The site considered here posed a problem of mixed chemistry. A target helix displayed greasy aromatic and aliphatic side chains among negatively charged glutamates, while neighbouring strands and loops offered amides and backbone groups. A binder had to cover the nonpolar surface while accommodating the polar groups around it. The target was a Knr4/Smi1-like domain-containing protein from Armatimonas, possibly one domain of it, and the binder was a helical minibinder of 64 residues. Nothing was tested at the bench, so all structures and effects on binding are predictions.

Target sequence: MIEDLIQLVPPPVEPKNVPSAEEWARYEAALGCAFPSDYKQIIQTYGDGFFGEWIRLRHPREIVDVCKRSGEFWSIVTEFWEEEKFVIYPERGGLLACGHDDGNSQFAWSTKGSPDQWTLINFDNGFSEGSHVFLSVRWHELLVGWFSGTITNPEVGNQWYPEDIEPMQERFFRQS

Starting binder sequence: MTREEIDRALKKRLTELLVQYYNGQKPDVTPEELDEIRDIADKESDIAAIKRAIAFLDREVFGR

Predicted starting complex, target first:
Amino acid sequence: MIEDLIQLVPPPVEPKNVPSAEEWARYEAALGCAFPSDYKQIIQTYGDGFFGEWIRLRHPREIVDVCKRSGEFWSIVTEFWEEEKFVIYPERGGLLACGHDDGNSQFAWSTKGSPDQWTLINFDNGFSEGSHVFLSVRWHELLVGWFSGTITNPEVGNQWYPEDIEPMQERFFRQS
Amino acid sequence: MTREEIDRALKKRLTELLVQYYNGQKPDVTPEELDEIRDIADKESDIAAIKRAIAFLDREVFGR
Repeated sequence: MIEDLIQLVPPPVEPKNVPSAEEWARYEAALGCAFPSDYKQIIQTYGDGFFGEWIRLRHPREIVDVCKRSGEFWSIVTEFWEEEKFVIYPERGGLLACGHDDGNSQFAWSTKGSPDQWTLINFDNGFSEGSHVFLSVRWHELLVGWFSGTITNPEVGNQWYPEDIEPMQERFFRQS
Repeated sequence: MTREEIDRALKKRLTELLVQYYNGQKPDVTPEELDEIRDIADKESDIAAIKRAIAFLDREVFGR
């Protein structure tokens, strides 16, 4: 699984801010559930940073902190939406913010089922009602597909695939 | 502007500011502009979430 991604995007020699086993246990306790296994492997392998200078997965400490604050933010912005019905983690199946891109679009898990069943939703940078996209993939599938060119989002164009990135020439991870 | 148009404009502006805050940026708004938004919302809108957004920004951005 992680080997596919490593072959496409070399990880840093010294990944930064990689959680210890004790830190993972604390973050999962604070979150109230386990993180998805593919997400944990990616963080363990790459640490903090941006894939292709574009996509950033939030650090688990950051996800826990955002979860505390994101209830109010996400509640407010989704309440503006008169016909959309999203719930916010820890409510069952709720949104849990877990990443963003450099254009400020947001990634959230749809926390339906066990953590390894959670799939991604993208919200545009304006959080416009109806502009969200159910990606129906996990983080590993998204990143591998993006760098290999097998995943594009037809509803938002090549938002996943920055206009100036070539898979062979721009396949890198930038530590932050 | 109709009330629906006012509500849509308020939601759009407040969403922009909230997203800037959420992304760790300084929202592009002054205290005076936020007060003007509050005055419009108090007079023209009965959407509770709009008032919550204003209060959130006032507290988190301006410490008020």

In the starting model, binder helix 1 laid Leu14, Leu18, Val19 and Tyr22 across a patch that included target Phe73, Val77, Phe80 and Phe127, with Lys11 and Asn23 making polar contacts at either end. Binder helix 3 placed Ala49, Arg52, Phe56 and Arg59 along target Glu72, Ser75, Ile76, Glu79 and Phe80. Each variant was compared with the parent sequence, meaning the best design up to that point.

With Leu14Glu + Leu18Phe + Tyr21Phe, computed binding went down sharply, and no reliable pose emerged. Leu14 had packed on target Phe80 and Leu18 on target Phe73 and Val77, whereas Tyr21 only grazed target Arg69. A carboxylate against an aromatic face and a bulkier ring at position 18 were both plausible liabilities, but their effects could not be separated.

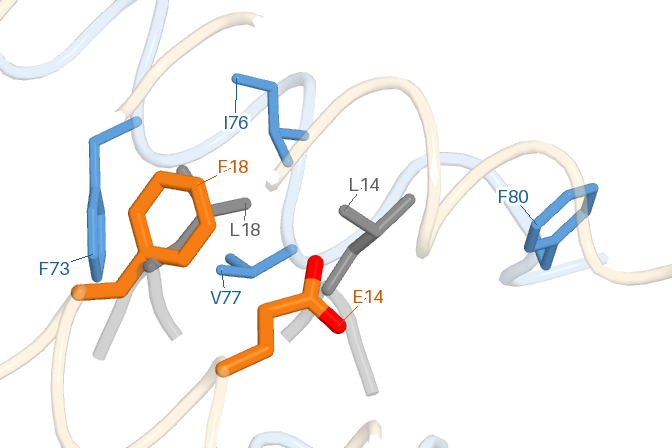
Leu18Phe and Leu14Glu near target Phe73, Ile76, Val77 and Phe80, with old side chains in gray, new ones in orange and target residues in blue. Throughout, dashed lines are the polar contacts of just the one model drawn; the discussion ignores those that don't recur across predictions.

Phe56Lys on its own made computed binding go down. The helix 3 phenylalanine had rested on target Ile76 and Glu72. Lysine might complement that glutamate, but the variant could not be placed with confidence, suggesting that the ring's broad nonpolar surface was worth more than an added charge.

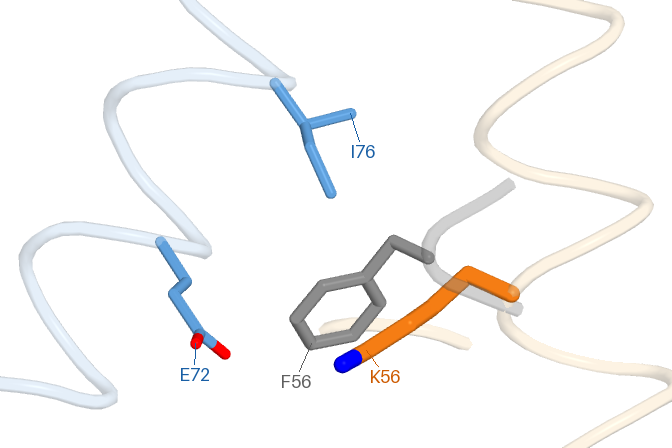
Phe56Lys beside target Glu72 and Ile76.

Computed binding went up with Asn23Tyr. Near the end of helix 1, the asparagine had packed on target Asn104 and hydrogen-bonded to target Gln106. Tyrosine kept both interactions and added hydrogen bonds to the backbone of target Asn104 and Asn125, while binder Val19 gained packing on target Gly126. The longer side chain, with its terminal hydroxyl, apparently reached polar groups that asparagine could not. This variant became the parent sequence.

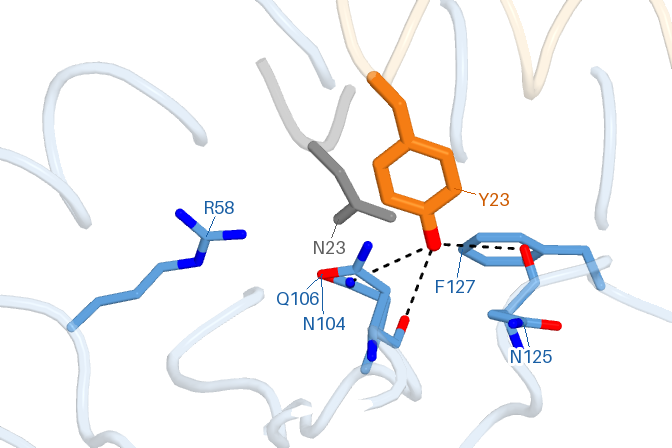
Asn23Tyr among target Arg58, Asn104, Gln106, Asn125 and Phe127.

The combination Gln25Glu + Lys26Glu + Phe56Lys sent computed binding down a long way. Loop positions 25 and 26 had no persistent target contact before or after. Lys56 formed a salt bridge with target Glu72 but gave up the packing on Ile76, and the binder shifted. Although Thr15 and Tyr22 found new contacts, Tyr22 lost its hydrogen bond to target Trp74 and Tyr23 its bond to the Asn104 backbone. The new ion pair thus came with a rearranged helix 1 interface.

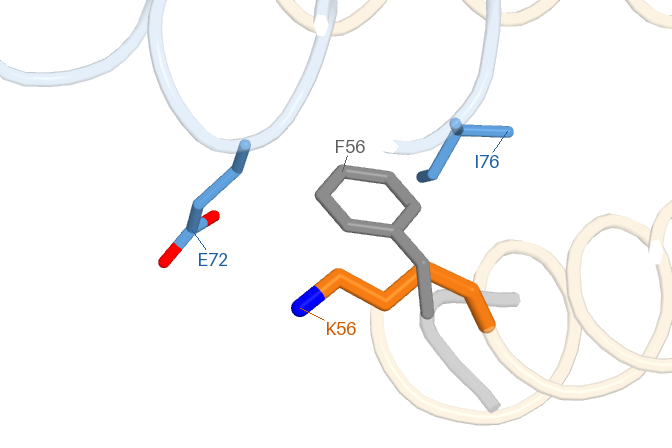
The Phe56Lys substitution with target Glu72 and Ile76.

For Pro31Lys + Ala53Gly + Phe56Lys, computed binding also went down steeply. Position 31, in helix 2, made no lasting target contact with either side chain. In helix 3, Ala53 had packed on target Phe80; glycine merely brushed Ile76, and binder Ile50 now met Phe80. Lys56 packed and paired with target Glu72 but left Ile76 without the ring. That loss was a likely contributor, though it was not isolated here.

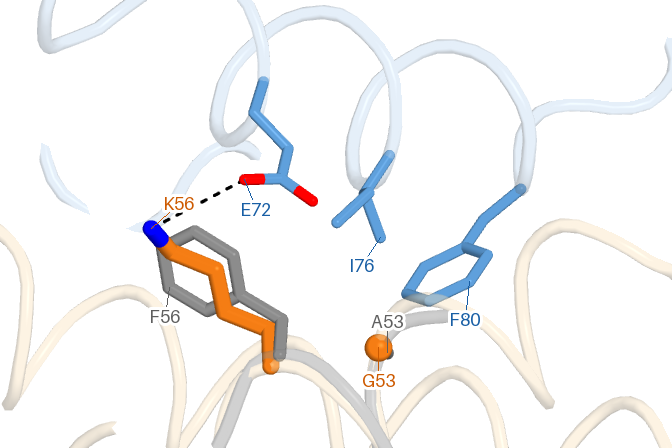
Phe56Lys and Ala53Gly alongside target Glu72, Ile76 and Phe80.

Tyr23Trp + Ile50Thr + Arg52Asn took computed binding far down and left the complex unresolved. Tryptophan lacked the hydroxyl available to Tyr23 for hydrogen bonding. Asparagine was too short and uncharged to be expected to replace Arg52, which had hydrogen-bonded to target Ser75, packed on Ile76 and paired with Glu79. Ile50 had only skimmed target Phe80, so the other two substitutions were the more obvious suspects.

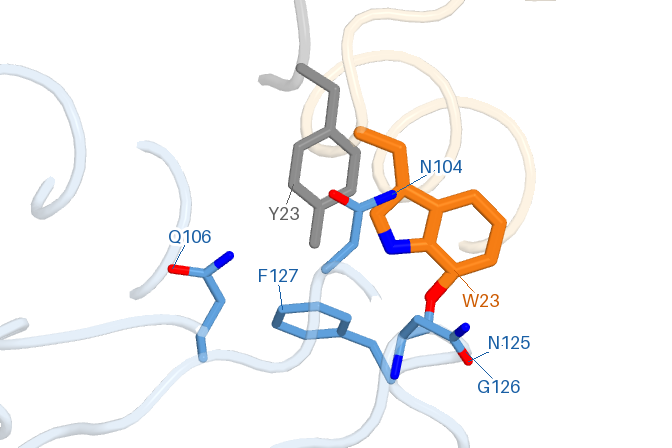
Tyr23Trp near target Asn104, Gln106, Asn125, Gly126 and Phe127.

When Phe56Lys was made alone in the parent sequence carrying Tyr23, computed binding went down markedly. A salt bridge to target Glu72 replaced the packing on Glu72 and Ile76, and the pose moved. Binder Arg8 and Lys11 now touched target Trp81, but the Lys11 salt bridge to target Glu82 and the Tyr22 hydrogen bond to target Trp74 disappeared. The ring on helix 3 seemed to help hold the whole binder in register.

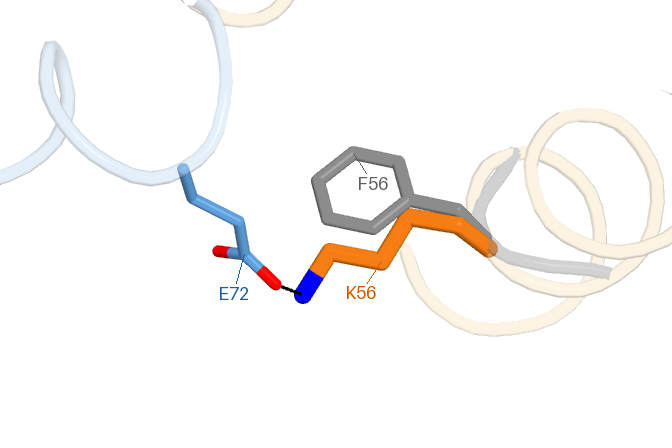
Phe56Lys and target Glu72, with the old binder laid onto the new pose.

Val19Asn + Ala49Ile + Phe56Leu drove computed binding down heavily, with no trustworthy binding mode. Val19 had sat against target Phe73, Gly126 and Phe127, where an amide would probably be poorly satisfied. Ala49 had fitted against target Glu79 and Phe80, and isoleucine may have crowded them, while leucine offered Ile76 less surface than Phe56 had. Any of the three could have contributed.

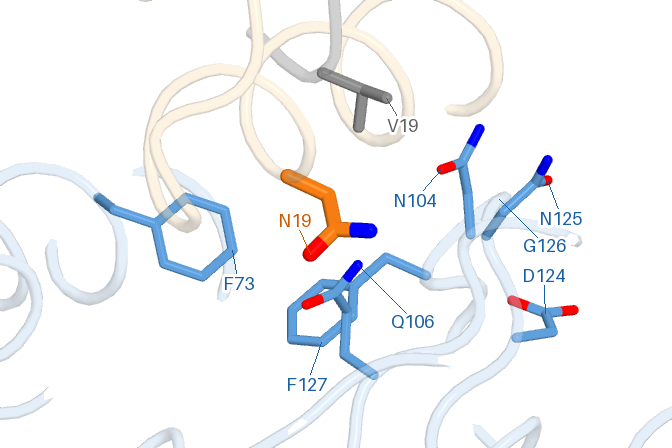
Val19Asn with surrounding target residues, including Phe73, Gly126 and Phe127.

With Lys12Glu + Ala53Gly + Ile54Val, computed binding went up. Neither position 12 in helix 1 nor position 54 in helix 3 held a steady target contact before or after. Gly53 again gave up alanine's packing on target Phe80 and only grazed Ile76, while binder Ile50 gained packing on Phe80. Removing a methyl group may have let helix 3 settle differently, but the contacts did not clearly explain the gain, and no single substitution could be credited. All three were carried into the new parent sequence.

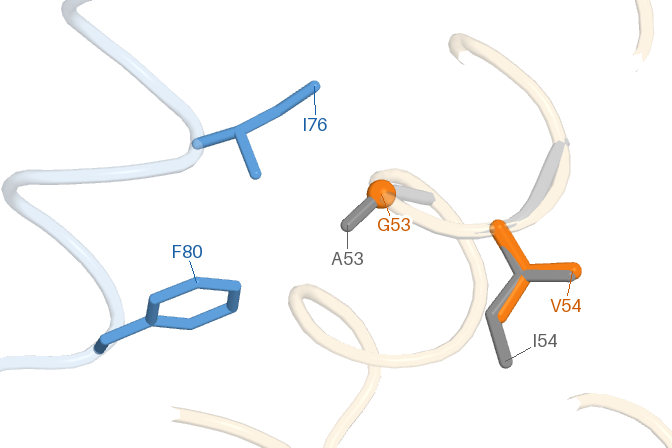
Ala53Gly and Ile54Val near target Ile76 and Phe80.

Computed binding went down severely for Leu14Ala + Leu18Met + Ala49Phe, and the binder's position became uncertain. All three original residues had packed on target Phe80, with Leu18 also covering target Phe73 and Val77. The variant remained hydrophobic but shrank one side chain, made another more flexible and greatly enlarged the third. The result suggested that shape mattered around Phe80 as well as greasiness.

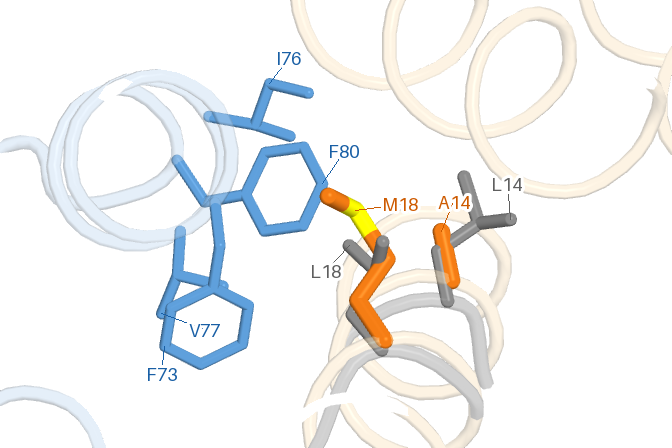
Leu18Met and Leu14Ala by target Phe73, Ile76, Val77 and Phe80, with the variant laid onto the earlier design's pose.

Phe56Lys, introduced alone into the updated parent sequence, brought computed binding down by a wide margin. Once more the lysine traded packing for a salt bridge with target Glu72 and the binder moved. Tyr22 and Tyr23 picked up target Arg69 and Arg58, respectively, but Lys11 lost target Glu82, Leu18 lost target Val77 and Tyr22 lost its bond to target Trp74. The preference for phenylalanine over lysine therefore held in three backgrounds.

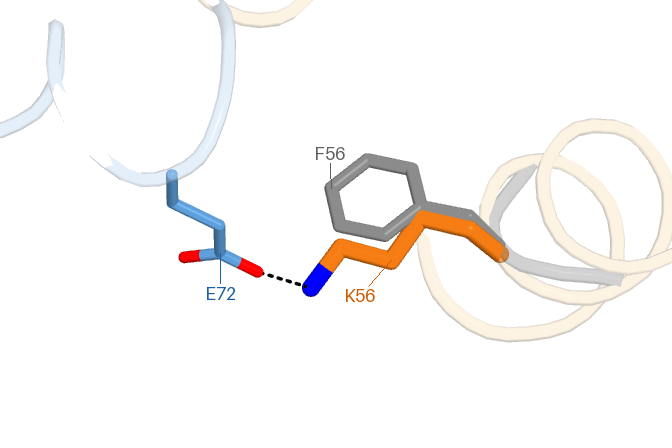
Phe56Lys next to target Glu72, shown with the old binder superposed on the new pose.

Lys26Glu left computed binding essentially unchanged. This loop position had no stable contact with the target in either charge state, which probably explained its tolerance. Binder Tyr23 lost its hydrogen bond to target Gln106 without an evident cost. The parent sequence kept Lys26.

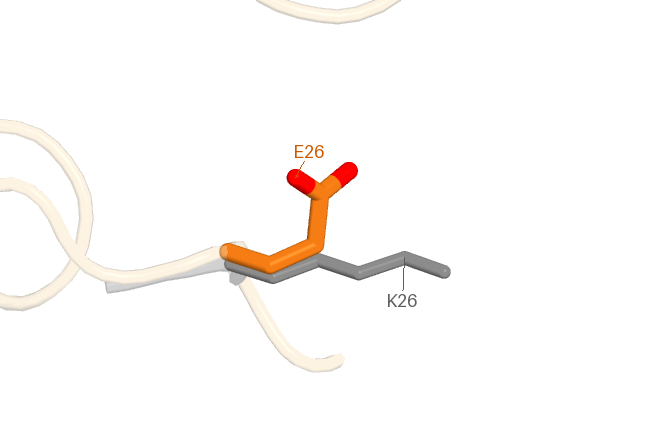
Lys26Glu, with no target residue close enough to be drawn.

After Lys11Trp, computed binding went down drastically, and no dependable pose was found. The helix 1 lysine had packed on target Phe80, hydrogen-bonded to its backbone and formed a salt bridge with target Glu82. An indole could supply nonpolar surface but neither the charge nor the flexible reach. This single substitution suggested that the edge of the aromatic patch needed a slender cationic residue.

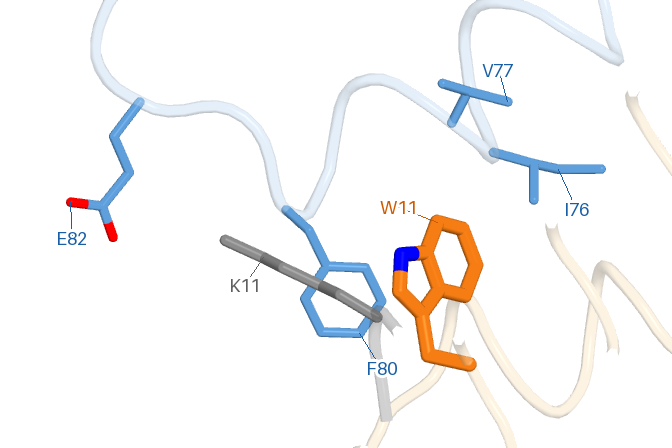
Lys11Trp near target Ile76, Val77, Phe80 and Glu82.

Lys11Ala + Leu14Val + Arg59Gln caused computed binding to go down greatly, again without a well-defined complex. It removed the charges that had paired with target Glu82 (Lys11) and target Glu72 (Arg59), and shortened a side chain lying on target Phe80. Losing salt bridges at both ends of the site was a reasonable explanation, although the share of each substitution was unknown.

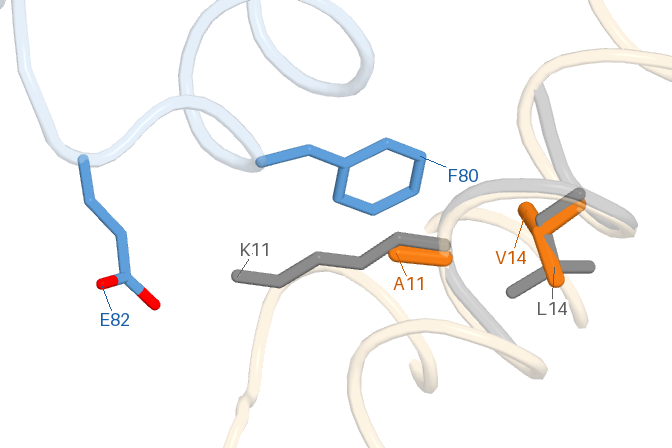
Lys11Ala and Leu14Val near target Phe80 and Glu82, with the variant overlaid on the earlier design's pose.

Under Lys11Arg + Thr15Ser + Phe56Leu, computed binding went down substantially. Arg11 preserved the packing on target Phe80 and the salt bridge to Glu82, but not the backbone hydrogen bond. Ser15 packed on Phe80, which threonine had only grazed, and Leu56 still touched target Glu72 and Ile76. Elsewhere, binder Ile50 lost Phe80 and Arg52 lost its hydrogen bond to target Ser75. Keeping the same chemical classes was evidently not enough, perhaps because the fit depended on exact geometry.

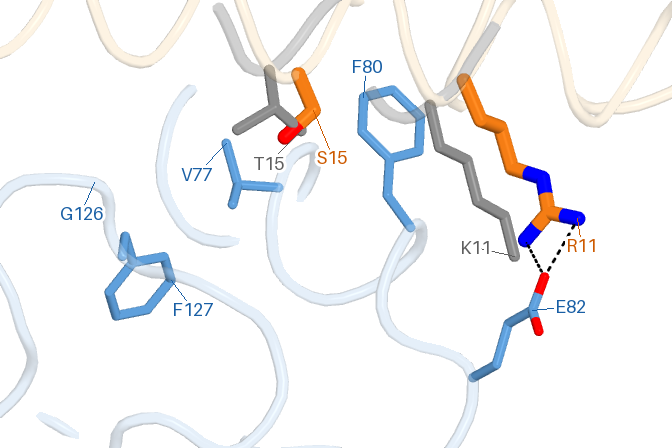
Lys11Arg and Thr15Ser with target Val77, Phe80, Glu82, Gly126 and Phe127.

Computed binding went far down with Tyr22Leu + Tyr23Phe + Arg52Lys. Tyr22 had packed on target Ser70, Phe73 and Phe127 and hydrogen-bonded to Trp74 and Gln106; leucine offered only packing, on Val66, Ser70 and Phe73. Phe23 touched target Gln106 but made none of the tyrosine's hydrogen bonds. Lys52 scarcely reached target Ile76 and lost both Ser75 and Glu79. Binder Tyr21 gained packing on target Arg69, while Lys11 lost its salt bridge. Together these changes pointed to the value of the two hydroxyls and the guanidinium group, without ranking them.

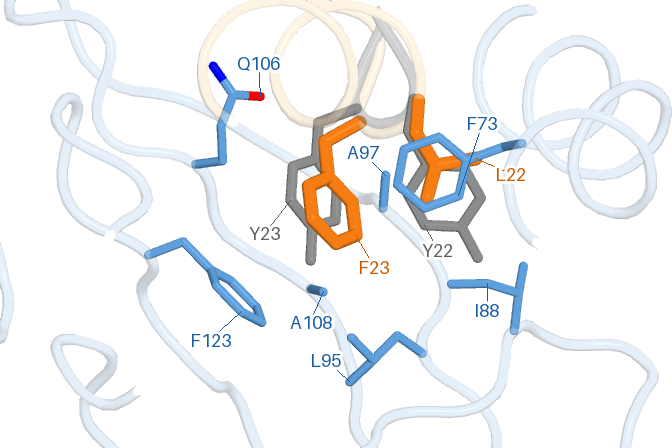
Tyr22Leu and Tyr23Phe near target residues including Phe73, Gln106 and Phe123, with the old binder placed on the new pose.

Leu14Tyr + Leu18Ala + Phe56Tyr pushed computed binding down sharply and yielded no credible pose. Alanine probably left a gap where Leu18 had covered target Phe73, Val77 and Phe80. The tyrosines added bulk against Phe80 at position 14 and a hydroxyl near target Glu72 and Ile76 at position 56, but neither could be judged separately.

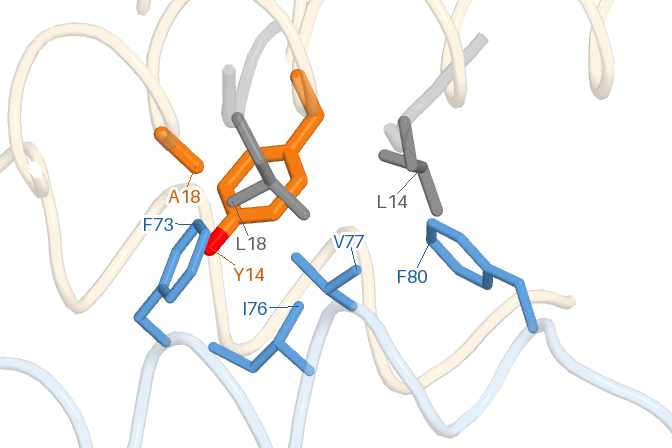
Leu18Ala and Leu14Tyr facing target Phe73, Ile76, Val77 and Phe80.

For Lys11Val + Ala49Tyr + Phe56Tyr, computed binding went down by a large amount, and the model could not settle on a pose. Valine could not reproduce the polar contacts of Lys11 with target Phe80 and Glu82, and tyrosine may have been too large for the place Ala49 occupied against target Glu79 and Phe80. The effect of Tyr56 again remained entangled with those of its companions.

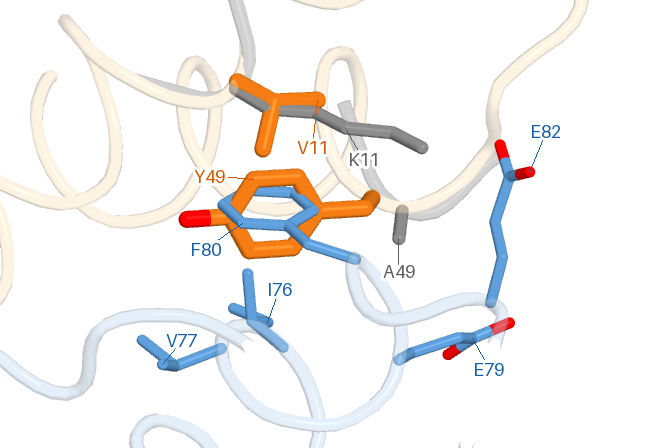
Ala49Tyr and Lys11Val by target Ile76, Val77, Glu79, Phe80 and Glu82, with the variant set onto the earlier design's pose.

The best design overall carried Lys12Glu + Asn23Tyr + Ala53Gly + Ile54Val. Its computed binding was far above that of the starting binder, and its interface was predicted with confidence.

Final binder sequence: MTREEIDRALKERLTELLVQYYYGQKPDVTPEELDEIRDIADKESDIAAIKRGVAFLDREVFGR

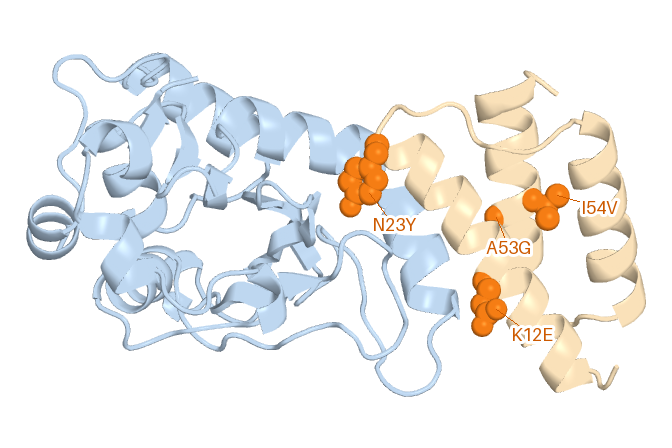
The whole final complex, with the target in pale blue, the binder in pale orange and side chains differing from the start as orange spheres.

Overall, the predictions favored a closely fitted nonpolar center. Binder Leu14, Leu18, Val19, Ala49 and Ile50 covered target Phe73, Val77, Phe80 and Phe127, and Phe56 lay on target Ile76 and Glu72. At the strand and loop end of the site, they favored tyrosines at binder positions 22 and 23, combining ring packing with hydrogen bonds to target Trp74, Gln106 and the backbone of Asn104 and Asn125. Around the rim, the preferred design paired Lys11 with target Glu82, Arg52 with target Glu79 and Arg59 with target Glu72. Glycine at position 53 was compatible with this arrangement, and loop position 26 tolerated either charge.

The clearest things to avoid, on single-substitution predictions, were lysine in place of the ring at position 56 and tryptophan in place of the lysine at position 11. Combined variants argued more tentatively against polar groups or size changes in the nonpolar center, bulk at position 49, loss of the tyrosine hydroxyls and replacement of the rim arginines. Positive charge was favored where it reached a target glutamate without displacing nonpolar packing.